Swaps in a nanobody designed against HypA

The target is the bacterial hydrogenase maturation factor HypA.

Target sequence: MHEMALAQSIMDIVEQEMTRHGATRVSLIRLQVGEFTAVVPESLAFCFEVMTKGTPFEGVKLELNPVPLTGRCQGCGKEFKIRDYHFICPQCESKDIETIAGKELLVKEIEAE

Starting nanobody, numbered sequentially along its chain: QVQLVESGGGSVQAGGSLRLSCAASGKTFSIVIMGWFRQAPGKEREGVAALPTGRDITYYADSVKGRFTVSLDNAKNTVYLQMNSLKPEDTALYYCAALLERLLDDGYYTYEWYWGQGTQVTVSA

Predicted complex (target, then binder):
């Protein structure tokens, strides 16, 4: 499952931060999740519950901020929300669009002890 | 904010069937997953079966696939677990669980599990 692999990756990142700060338990993880990642938030939360029993993450609260897919037209410079994956500038109809947000999966904050 | 009431546990012989029910009450509009976990003596709690309230995709533990069926009555906020071909290793305390989604003031969504008190299933050899 895509979300199980992501959950493991997130835990690996957070464990590295725990080691740097001498923490032994995590109570909160905050994520920014880009629209283009296609992550299903409740599936990710379910994966955490199934995978974390008996680990430093047991009982961890998960908080997610969805980040819209946003582009910049390389022709006219307009920044716009990309709807339905239509990579076309709404101002000049250029198809030369740079994605500037919505691809990220970032650990923004942890609370650890 | 959400209360979960399980029923349907009991004792059966190996090969038998049981049907568990769990009704949710309270702020049920926030529920995004309902399902079942179990814990056998001396073992870690494990996921058994679950399904999202707005999607068809279901989860089953490998050990119960083909024998257990989870279903949801959204109108009643009630999740069911049909357990067929029961084995002694299915003996455990079965917990109903609900995952709630809430929007926070800063635009983050939070996800929190709520648990029932559990209903015992005992399968004799």
């Amino acid at each position: 499952m895509h979300e199980m692999a992501l959950a493991q990756s997130i835990m690996d990142i957070v464990e590295q931060e725990m080691t740097r700060h001498g923490a032994t338990r995590v109570s909160l993880i905050r994520l920014q999740v880009g629209e283009f990642t296609a992550v299903v938030p409740e599936s990710l939360a379910f994966c955490f519950e199934v995978m974390t029993k008996g680990t430093p993450f047991e009982g961890v609260k998960l908080e997610l901020n969805p980040v819209p897919l946003t582009g910049r037209c390389q022709g006219c410079g307009k920044e716009f929300k990309i709807r339905d994956y239509h990579f076309i500038c709404p101002q000049c109809e250029s198809k030369d669009i740079e994605t500037i947000a919505g691809k990220e999966l970032l650990v923004k904050e942890i609370e650890a002890e | 904010q959400v209360q979960l009431v399980e029923s349907g546990g009991g004792s059966v012989q190996a090969g038998g069937s049981l049907r568990l029910s769990c009704a949710a009450s309270g702020k049920t509009f926030s529920i995004v997953i309902m399902g079942w976990f179990r814990q056998a003596p001396g073992k870690e709690r494990e996921g058994v079966a679950a399904l999202p309230t707005g999607r068809d995709i279901t989860y089953y533990a490998d050990s119960v696939k083909g024998r257990f069926t989870v279903s949801l009555d959204n109108a009643k906020n009630t999740v069911y677990l049909q357990m067929n071909s029961l084995k002694p290793e299915d003996t455990a305390l079965y917990y109903c669980a609900a995952l709630l989604e809430r929007l926070l003031d800063d635009g983050y969504y939070t996800y929190e599990w709520y648990w029932g008190q559990g209903t015992q299933v005992t399968v004799s050899a």

Every structure and binding outcome here is a prediction from modelling, not a measurement.

1. Should I prioritize Y108S when choosing which binders to make? Result: No, predicted binding falls sharply. In the starting design, Y108 in the binder's CDR3 loop rests against target R30, E63, L64 and N65. With serine, the complex cannot be modelled reliably, probably because so small a side chain cannot cover the surface that the ring does. The starting design remains the current lead.

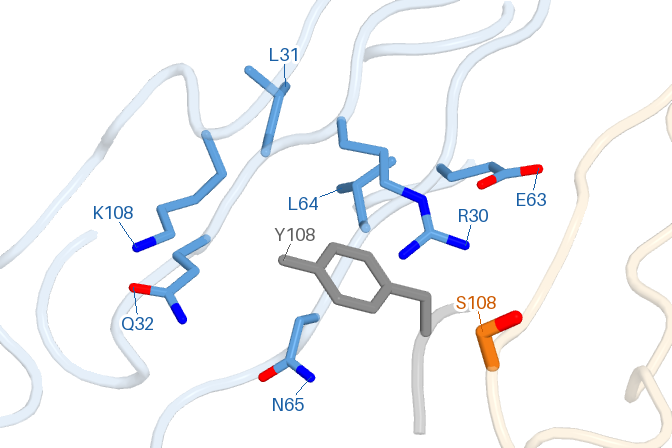
Y108S laid onto the earlier design's pose, with the old side chain gray, the new one orange and target residues, including R30, E63, L64 and N65, blue. These views use one predicted model apiece and draw its polar contacts as dashes; the text counts only contacts that most of the models share.

2. Is Y59V favourable or unfavourable for binding? Result: Strongly unfavourable, by prediction. Y59 in CDR2 lies against F46 on a target helix, and the valine variant finds no convincing placement. Valine is hydrophobic, but it may be too short to replace a contact between aromatic rings.

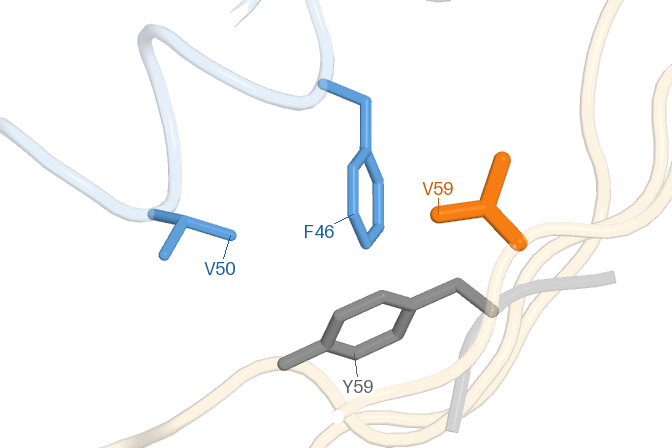
Y59V beside target F46 and V50.

3. Does the D106Q variant bind more tightly or more loosely than the current lead? Result: It is expected to bind far more loosely. D106 in CDR3 forms a salt bridge with target R30, whereas with glutamine the binder's position becomes uncertain. Glutamine can hydrogen bond but is neutral, which suggests that the negative charge matters.

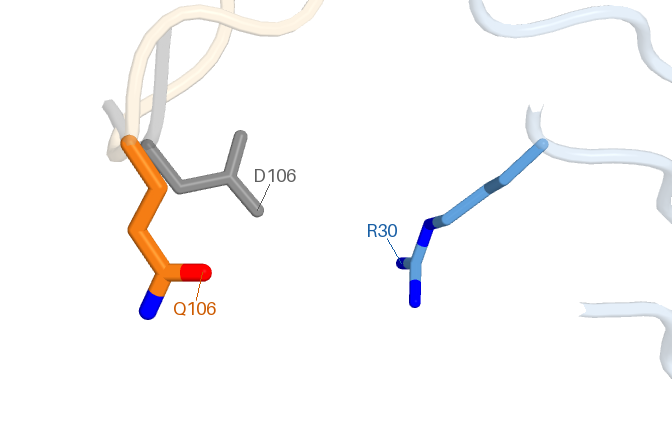
D106Q beside target R30.

4. Could Y109F cost the binder some of its grip? Result: No, the predicted grip stays about as before. Either residue at this CDR3 position touches target P66 and makes a backbone-to-backbone hydrogen bond with target L64. The tyrosine hydroxyl seems dispensable, but removing it offers no clear gain, so the current lead keeps Y109.

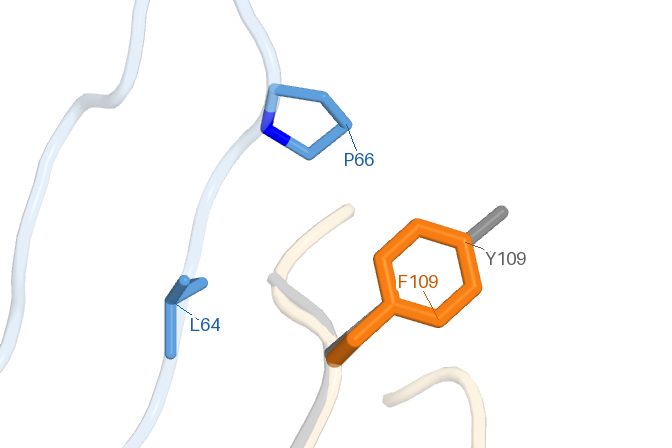
Y109F with target L64 and P66.

5. Does L104F strengthen binding to the target? Result: No, computed binding gets much weaker. L104 in CDR3 sits against target E63, and the phenylalanine variant has no dependable bound structure. A larger, flat ring may fit poorly where the loop meets this target strand.

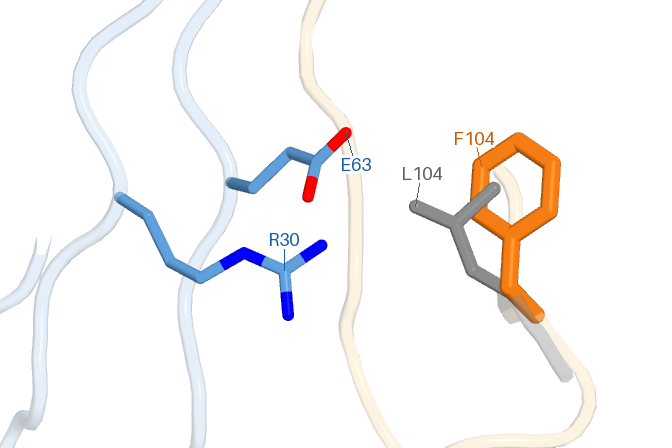
L104F near target R30 and E63.

6. What does L104Y do to binding? Result: It greatly weakens predicted binding. The swap replaces the same leucine beside target E63, and again the binder cannot be placed with confidence. A hydroxyl that could hydrogen bond to glutamate brings no rescue, pointing to the ring's size or shape as the likely problem.

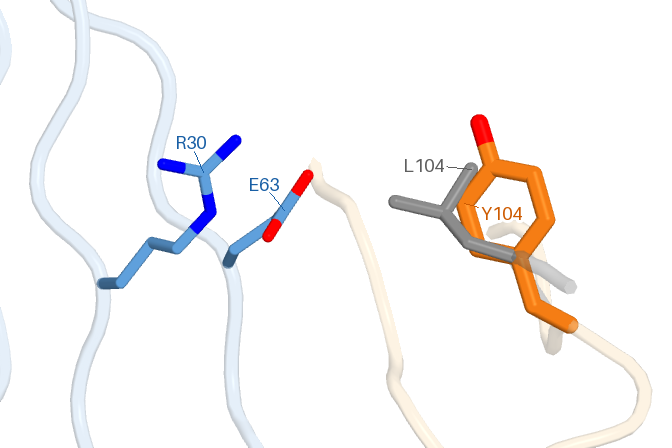
L104Y near target R30 and E63.

7. Is E112T a swap to prioritize? Result: Yes, predicted binding rises. Neither glutamate nor threonine at this CDR3 position makes a consistent contact with the target, so contacts do not explain the gain. Removing a negative charge might ease the approach to the acidic residues of the target site. This variant becomes the current lead.

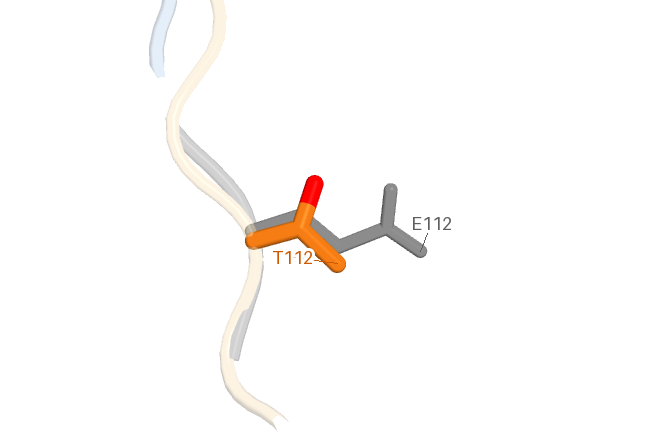
E112T, with no target residue close enough to be drawn.

8. Is Y108E favourable or unfavourable for binding? Result: Highly unfavourable in the model. Without the CDR3 ring that spans target R30, E63, L64 and N65, no trustworthy arrangement emerges. Glutamate could in principle pair with R30, though E63 could repel it. Since serine also fares badly here, loss of the broad aromatic surface is the likelier common cause.

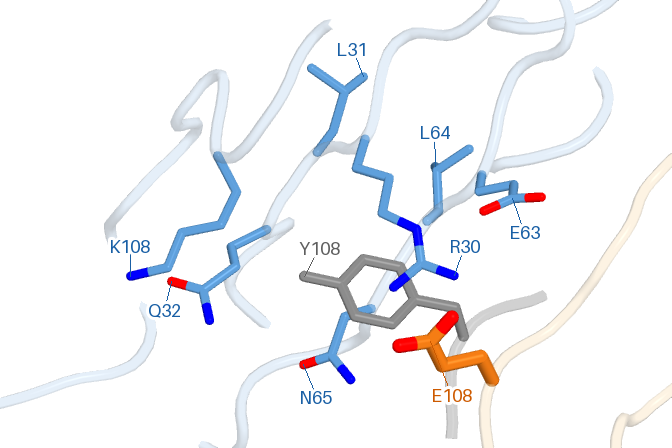
Y108E laid onto the earlier design's pose, among target residues including R30, E63, L64 and N65.

9. Does the G107Y variant hold the target more tightly or more loosely than the current lead? Result: Much more loosely, according to the prediction. G107 in CDR3 only grazes target L64, N65 and P66, and tyrosine leaves the binding mode unresolved. There may be no room for a ring, or the loop may need a backbone turn that only glycine makes easily.

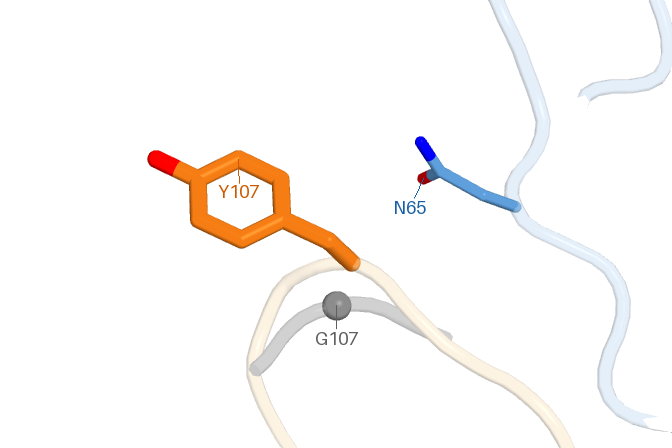
G107Y beside target N65.

10. Could A50P loosen the binder's grip? Result: Yes, the modelled grip loosens greatly. Alanine and proline at this CDR2 position both touch target F46. Elsewhere, binder L99 gains a contact with target A45, while binder F37 loses one with target V50. That trade hardly explains so large a drop. Proline, which restricts the backbone and lacks an amide hydrogen, may distort the binder locally.

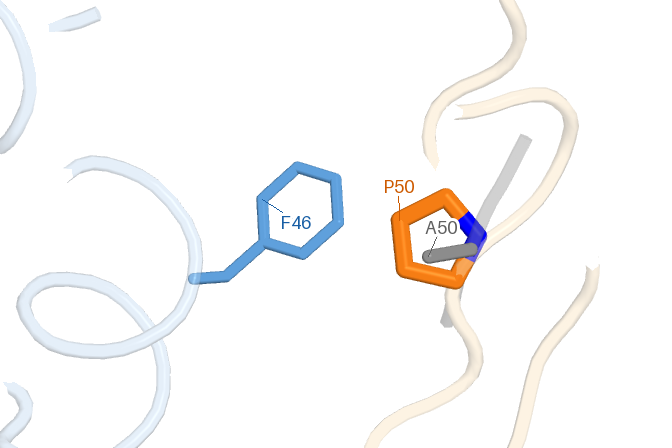
A50P beside target F46.

11. Does G54R strengthen binding? Result: Yes, it is predicted to. G54 in CDR2 has no lasting contact with the target, whereas arginine reaches target E42 and forms a salt bridge. That new charge pair probably accounts for the gain, and may offset the repulsion between target E42 and nearby binder E101. The current lead is now G54R/E112T.

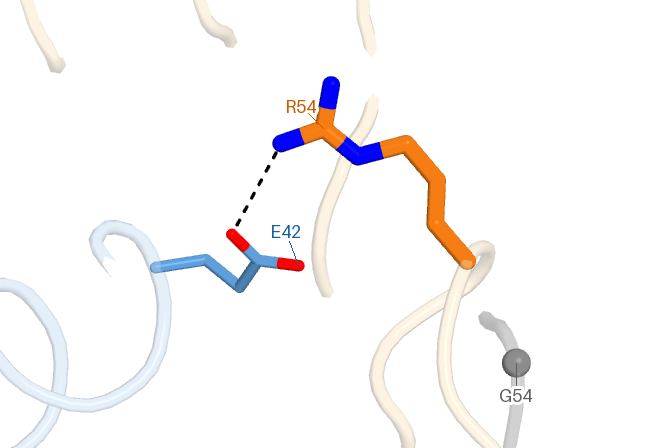
G54R beside target E42.

12. What does R102D do to binding? Result: It weakens computed binding. Neither residue at this CDR3 position touches the target consistently, so the contacts offer no explanation. Turning a positive charge negative may be unwelcome near an acidic site, or it may alter the loop's shape. The current lead keeps R102.

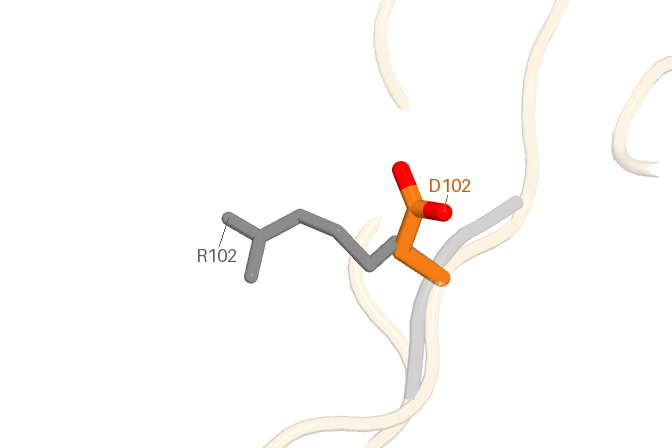
R102D, with no target residue near enough to appear.

13. Should T110R move up my list of binders to make? Result: No particular reason; predicted binding is about unchanged. T110 in CDR3 lies against target E63. Arginine keeps that contact and adds a salt bridge to E63, but also comes close to the positive charge of target K61. Binder Y59 gains a hydrogen bond to target S43 as well. Attraction and repulsion may roughly cancel, and T110 stays.

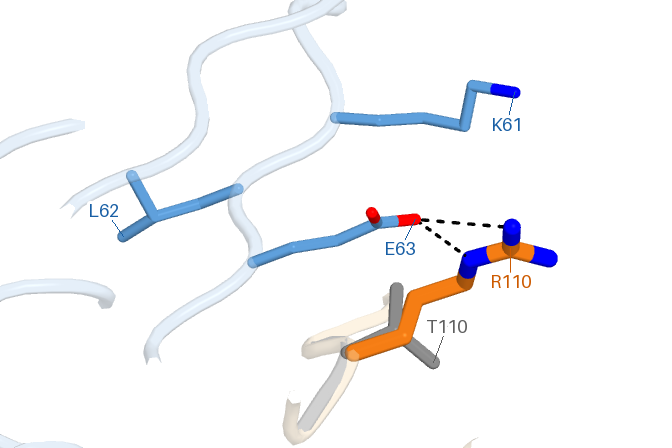
T110R with target K61, L62 and E63.

14. Is Y111W favourable or unfavourable for binding? Result: It is predicted to be very unfavourable. Y111 in CDR3 nestles against target P41, A45 and L64, and its backbone hydrogen bonds to that of target L62. Tryptophan keeps the packing and extends it to target E42 and L62, but loses the hydrogen bond, while binder T110 gains one to the L62 backbone. The larger ring may push the paired backbones out of alignment.

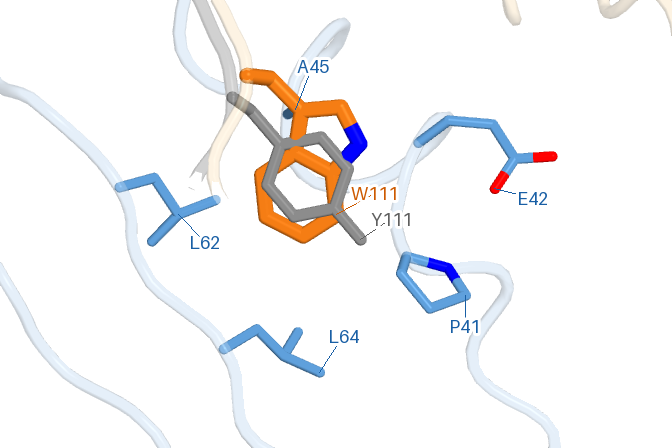
Y111W among target P41, E42, A45, L62 and L64.

15. Does the I33L variant bind more tightly or more loosely than the current lead? Result: More tightly, in the model. Like isoleucine, leucine at this CDR1 position touches target E42 and F46, and binder P52 now meets E42 too. The two side chains are the same size but branch differently, which may let the neighbouring loops settle more snugly on the target helix. The swap joins the current lead.

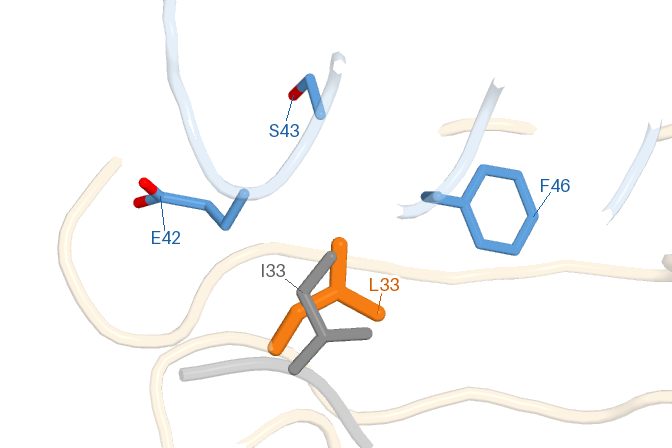
I33L with target E42, S43 and F46.

16. Could L104F, made on this updated lead, cost the binder some grip? Result: Yes, the predicted grip is far weaker. Leucine's contact with target E63 disappears, and phenylalanine finds no steady partner on the target, although binder T110 now touches target K61. As before, a ring seems ill suited to this part of CDR3, and L104 stays.

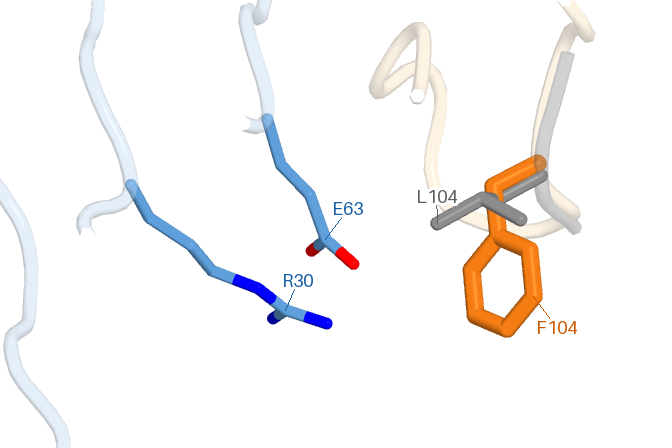
L104F in the updated lead, near target R30 and E63.

The best design overall is I33L/G54R/E112T, which has a confidently modelled interface and is predicted to bind far better than the starting nanobody.

Final sequence: QVQLVESGGGSVQAGGSLRLSCAASGKTFSIVLMGWFRQAPGKEREGVAALPTRRDITYYADSVKGRFTVSLDNAKNTVYLQMNSLKPEDTALYYCAALLERLLDDGYYTYTWYWGQGTQVTVSA

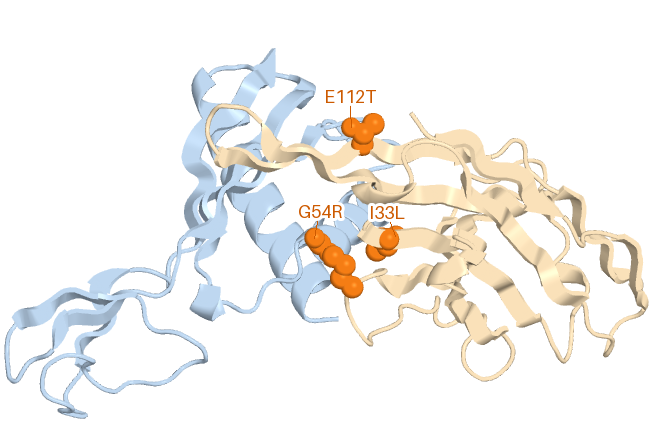
The whole final complex, with the target pale blue, the binder pale orange and the side chains changed by I33L/G54R/E112T as orange spheres.

What does HypA want from a binder? Along the target strands carrying R30 and L62 to P66, the predictions favour a CDR3 with leucine at 104, a negative charge at 106, glycine at 107 and tyrosines at 108 and 111. Binder positions 109 and 111 pair with the target backbone, and 109 accepts either tyrosine or phenylalanine.

On the target helix carrying E42 and F46, the predictions favour a binder with leucine at 33, alanine at 50, tyrosine at 59 and a positively charged arginine at 54 to meet E42. Binder F37, W113 and W115 also cover this helix, though no swap tests them. Away from direct contact, threonine at binder position 112 and arginine at 102 fare better than the acidic alternatives.

The predictions argue against aromatic rings at binder positions 104 and 107, tryptophan at 111, proline at 50, neutralizing D106 and giving up the rings at 59 or 108. An added salt bridge is not always expected to help, as position 110 shows, where a like charge sits beside the partner residue.